The target is an NAD(P)-binding domain-containing protein from Lactobacillaceae.

Target sequence: MMQRILLIGATTSLGQVTRNYLLKNSTDEITILDSHATRLVTDDGRETVINGDPTKLDVLVSALQQQDVVLVTLNDNVPSLAANLVAAMQSRQLKRLVLVSSMGIYNEIPAHLGPGTNLKQNRRLQPFRQTADIIENSALDYTIVRPAGLDDGLGDYEVTLKGEPFGGRCVARLAVADVILTAIDTAAYQRESVGVDRPD

Starting binder: MPRPLDEEEIRSLLRRVRDRFRRPGSEGEIELPNGIRIRIYRGEDGSYTLEYERDGRPRPRRVRAVDRERFERALERFLRRIFRR

All structures and outcomes here are computed predictions, and none comes from an experiment.

What happens if the binder takes R to Y at position 70 and R to M at position 77, both in its second helix? Predicted binding is much weaker. In the parent, R70 forms a salt bridge with the target's D156 and rests against L154, while R77 lies on the target's P199. The variant cannot be placed reliably, so its contacts are unknown, and the starting design stays.

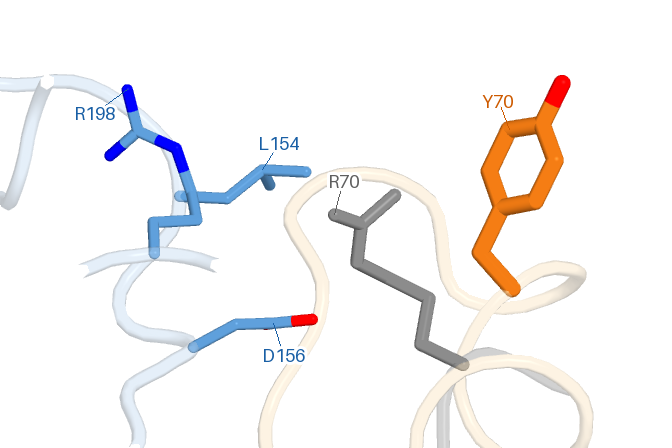
R to Y at position 70, overlaid on the parent's pose, with the old side chain gray, the new one orange and target residues L154, D156 and R198 blue. Only one of the repeated predictions is pictured each time, with dashes for its possible hydrogen bonds; some don't hold up in repeat predictions, and the text doesn't count them.

How about R to M at position 62, in the fourth strand? Predicted binding is much stronger, and this variant becomes the parent. M62 gives up arginine's contacts with the target's Y157, D178 and T182, but keeps the packing and backbone hydrogen bond with V159. Meanwhile, binder R61 settles against target T182, binder R57 bonds to the backbone of target Q190, and binder R77 trades target P199 for a salt bridge with E158. A flexible, nonpolar side chain probably suits the valine and lets its neighbours rearrange.

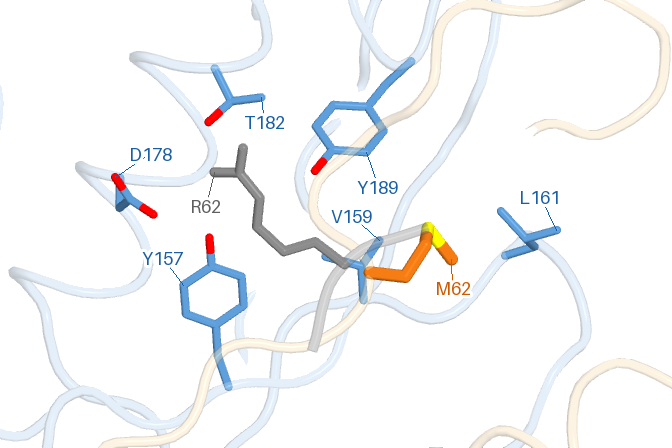
R to M at position 62, with target residues Y157, V159, D178 and T182.

What follows from R to E at position 77 with R to I at position 81? The variant is predicted to bind far more weakly, and no dependable pose emerges. Both of these helix arginines pair with the target's E158 in the parent, and R81 also reaches its E164, T160 and V159 backbone. Removing positive charge and adding an acid plausibly mismatches this acidic patch.

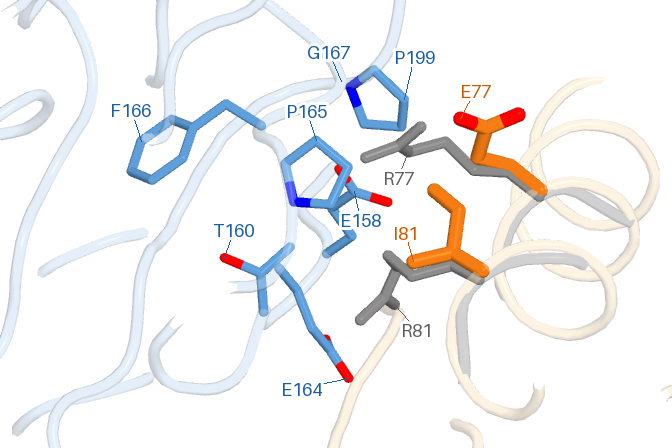
R to E at position 77 and R to I at position 81, overlaid on the parent's pose near target E158, T160 and E164.

And in the fourth strand, P to Y at position 60 with R to Y at position 61? Computed binding weakens sharply. Y60 keeps proline's contact with the target's A188 and adds Y189. Y61, however, only grazes the target's Y157 and V159, whereas arginine bridges to D178, lies against T182 and bonds through its backbone to Y189. Those losses may outweigh the added packing, though neither substitution is tested alone.

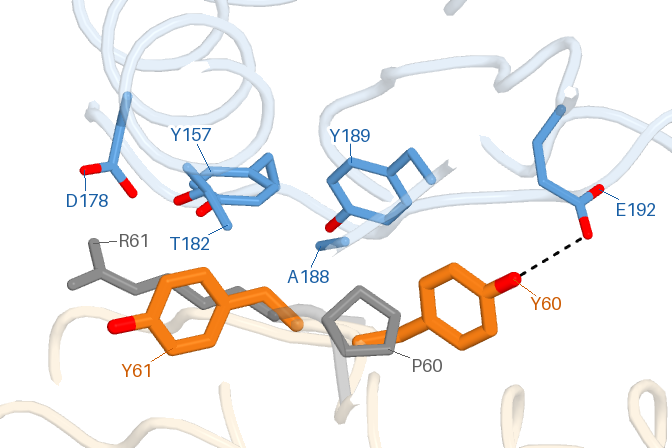
P to Y at position 60 and R to Y at position 61, with target D178, T182, A188 and Y189.

What of L to I at position 13, in the first helix, with P to A at position 60? Predicted binding is stronger, and both are carried forward. Position 13 has no lasting target contact before or after. Binder A60 rests on the target's Y189 where proline rests on A188, and binder R54 gains a salt bridge with target E192. Alanine may fit the strand more comfortably than proline, but the credit belongs to the pair.

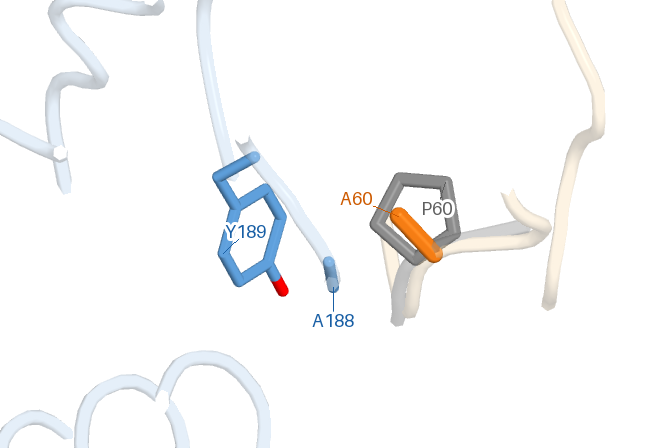
P to A at position 60, beside target A188 and Y189.

How does R to H at position 77 fare on its own? Binding is predicted to be weaker. Histidine still hydrogen-bonds to the target's E158, but the salt bridge and the bond to the target's P165 backbone are gone. Since histidine is shorter and mostly neutral, this site seems to reward arginine's reach and charge.

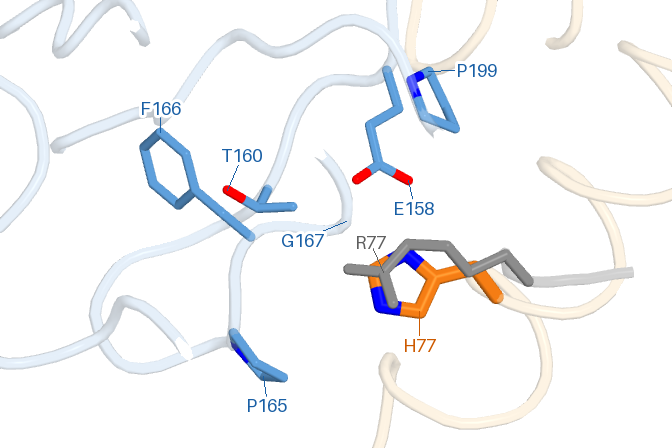
R to H at position 77, with target E158 and P165.

What does A to L at position 74, in the second helix, do? Predicted binding is essentially unchanged, so the parent keeps alanine. Leucine turns a glancing contact with the target's P199 into real packing. Binder R77 also meets P199 but loses its bond to target P165, while binder R70 gains a salt bridge with target D156 and approaches the like-charged R198. The gains and costs may simply cancel.

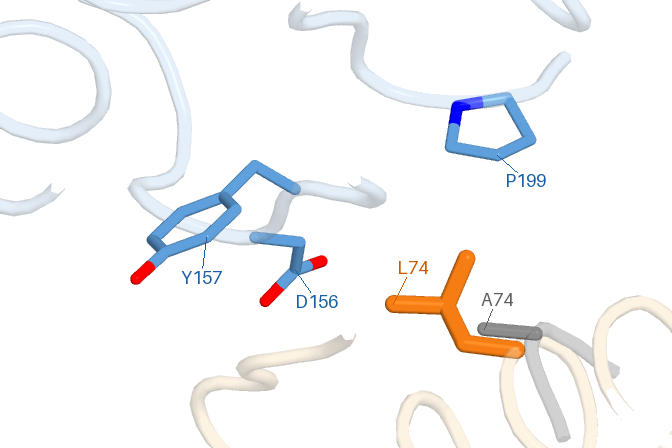
A to L at position 74, with target D156, Y157 and P199.

Suppose the fourth strand takes A to L at position 60 and V to E at position 63: what then? The prediction is much weaker binding, with a shifted pose. Leucine lies on the target's Y189 just as alanine does. Binder V63 only brushes the target's Y157 and E158, but E63 presses against E158, where like charges probably repel. The binder's R54, P58 and R77 also lose contacts.

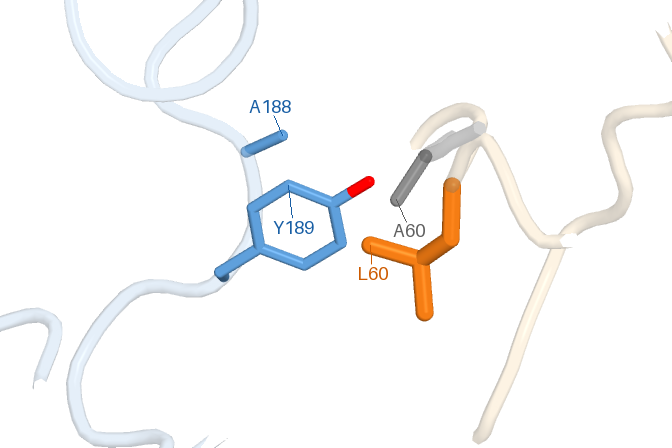
A to L at position 60, beside target A188 and Y189.

Where do P to L at loop position 58 and R to Y at position 81 lead? To far weaker predicted binding. Position 58 moves its packing from the target's A187 to A188. Y81 lies against the target's E164 and P165, but a neutral ring cannot replace arginine's salt bridges with E158 and E164. Binder R57 also lets go of target E192, and new contacts from binder R70, R73 and I82 apparently fail to compensate.

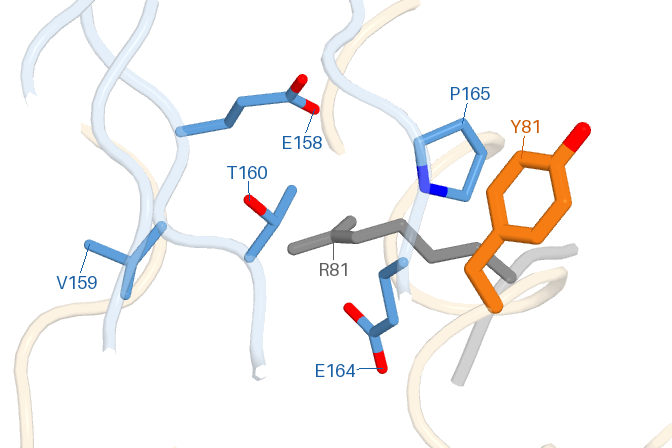
R to Y at position 81, with target E158, E164 and P165.

What about P to Y at position 58 with R to L at position 77? Modelled binding is much weaker. Tyrosine merely skims the target loop from A187 to Y189, where proline sits against A187. L77 finds the target's P199 but abandons E158 and P165, and binder R57 parts from target E192. Both variants that replace P58 lose that salt bridge, which hints that proline shapes the binder's loop, though neither isolates it.

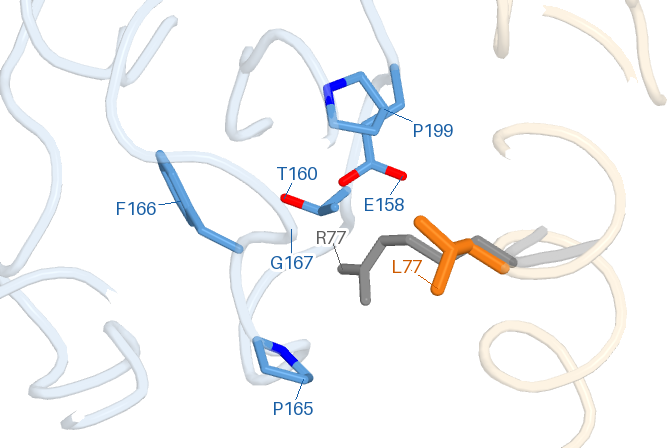
R to L at position 77, with target E158, P165 and P199.

What is the effect of V to P at position 63 alone? Predicted binding becomes far weaker. Valine has little contact with the target, whereas proline meets its G155, Y157, L174 and D178 in a different pose. Proline constrains the backbone and lacks an amide hydrogen, so it probably distorts the stretch where binder M62 and R64 pair with the target's strand. More contact at one residue need not mean a better interface.

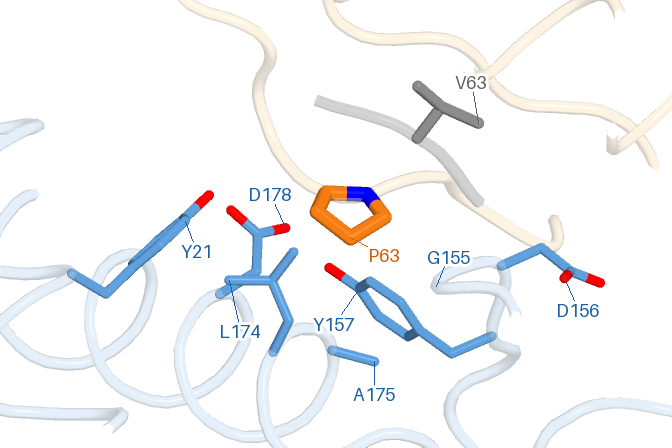
V to P at position 63, with the parent overlaid on the new pose near target G155, Y157, L174 and D178.

How does the fourth strand respond to R to H at position 61 and A to H at position 65? Expected binding is much weaker, and the binder's placement is too uncertain to read. In the parent, A65 scarcely reaches the target's D156, while R61 engages its D178, T182 and Y189. Losing the arginine could be responsible, as could adding bulk at position 65.

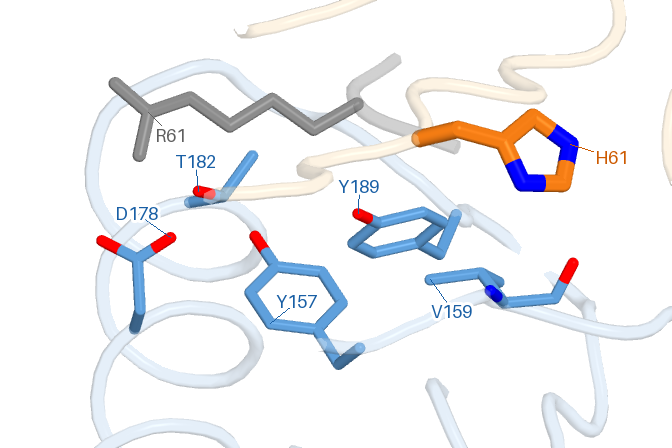
R to H at position 61, overlaid on the parent's pose near target D178, T182 and Y189.

What if R to Y at position 61 comes with R to V at position 77? This pair greatly weakens predicted binding. The pose shifts, and Y61 leaves the target's D178 and T182 to hydrogen-bond with E158 and lie on V159 and T160. The short V77 holds no stable contact in place of arginine's bridge to target E158. Giving up positive charge on both strand and helix is a likely cause.

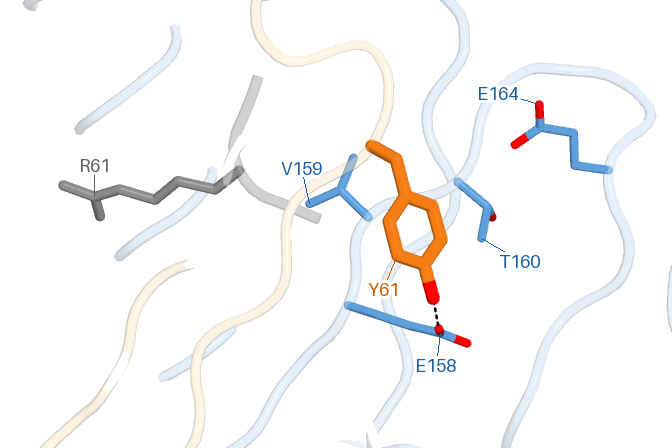
R to Y at position 61, with the parent overlaid on the new pose near target E158, V159 and T160.

And R to E at loop position 54 with V to T at position 63? Computed binding is far weaker, and the binder docks differently. R54 touches the target's L161 and pairs with E192, while E54 has no settled partner, perhaps because E192 repels it. T63 replaces valine's light contacts with a backbone hydrogen bond to target D156. Either substitution could drive the move.

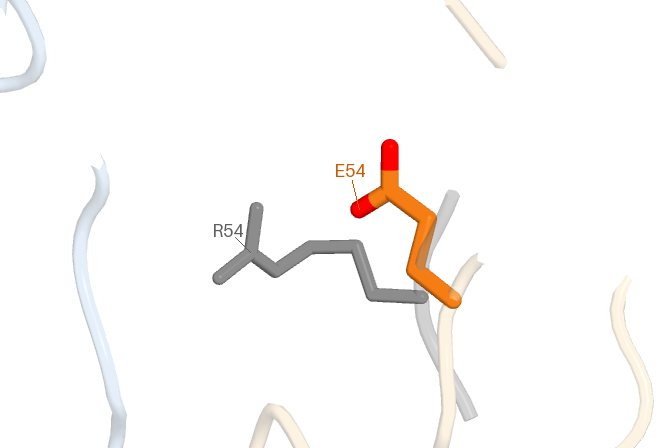
R to E at position 54, with the parent overlaid on the new pose and no target residue near enough to draw.

What comes of V to S at position 63 with R to H at position 70? Much weaker binding is predicted, again in a different pose. Serine loses even valine's faint touch on the target, and H70 keeps the target's L154 but not D156. Every variant replacing V63 has moved the binder, which suggests that this nonpolar, strand-favoring residue supports the binding geometry.

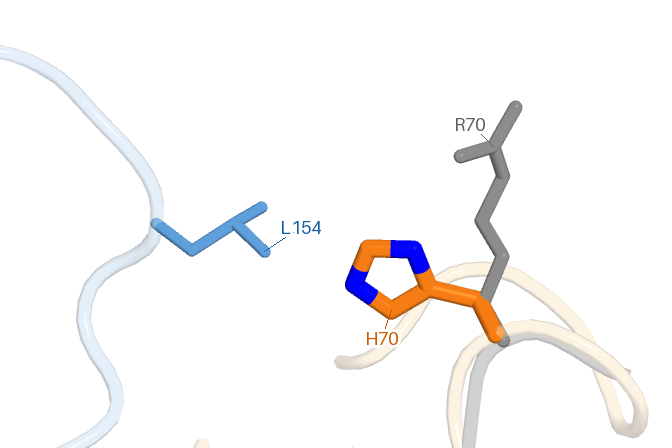
R to H at position 70, with the parent overlaid on the new pose beside target L154.

How does R to E at position 81 do by itself? Predicted binding is a great deal weaker. Arginine's salt bridges with the target's E158 and E164 vanish, along with its bond to the V159 backbone, and glutamate hardly reaches E164 and P165. Here the loss traces to a single position, and it fits an acidic patch that needs a positive partner.

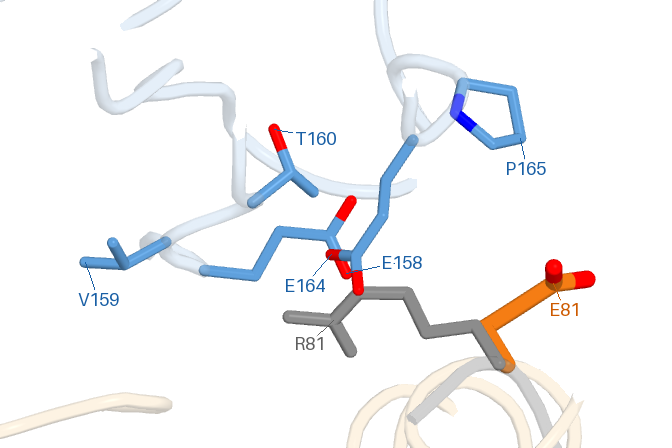
R to E at position 81, with target E158, V159, E164 and P165.

What happens with E to D at position 51, in the third strand, and V to S at loop position 66? Predicted binding is stronger, and both are kept. Neither residue at position 51 holds a target contact. S66 retains the backbone hydrogen bond to the target's D156 and exchanges valine's packing for a side-chain hydrogen bond, while binder R70 stops leaning on D156. A hydroxyl plausibly suits that carboxylate better, though a contribution from D51 cannot be excluded.

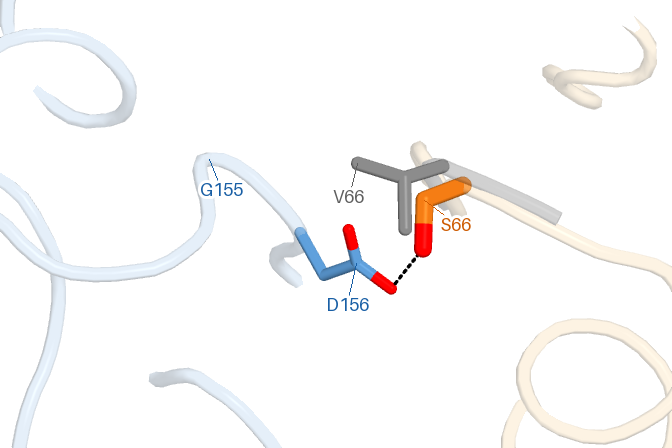
V to S at position 66, beside target G155 and D156.

This variant is the best overall, with a confidently modelled interface and much stronger predicted binding than the start. It carries L to I at position 13, E to D at 51, P to A at 60, R to M at 62 and V to S at 66.

Final binder: MPRPLDEEEIRSILRRVRDRFRRPGSEGEIELPNGIRIRIYRGEDGSYTLDYERDGRPRARMVRASDRERFERALERFLRRIFRR

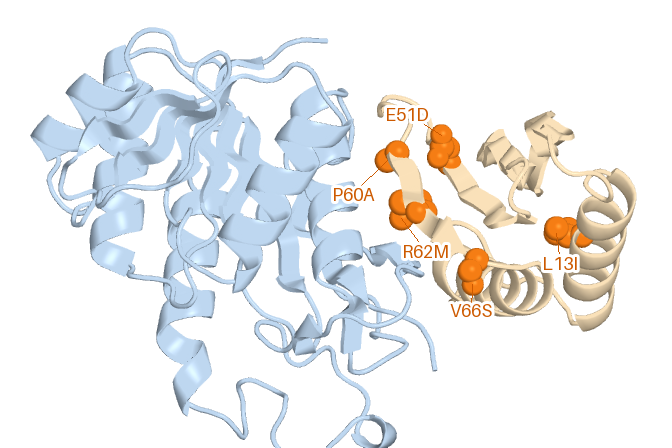
The final complex, with the target pale blue, the binder pale orange and side chains that differ from the start as orange spheres.

So what does this target want? The predictions favor a binder strand paired with the target's own, with M62 bonded to target V159 and R64 bonded to target Y157 while bridging to D178. Methionine in place of arginine at 62 is the one gain traced to a single substitution. Around that strand they favor arginines: R77 and R81 at the target's acidic E158 and E164 patch, R54 and R57 at its E192, and R61 by its Y157 and Y189. On evidence from paired substitutions only, they also favor proline at 58, alanine at 60 and serine at 66.

The predictions disfavor trading away positive charge at binder positions 77 and 81, and probably at 54 and 61. They also argue against replacing V63, most clearly with proline, however little that valine touches the target.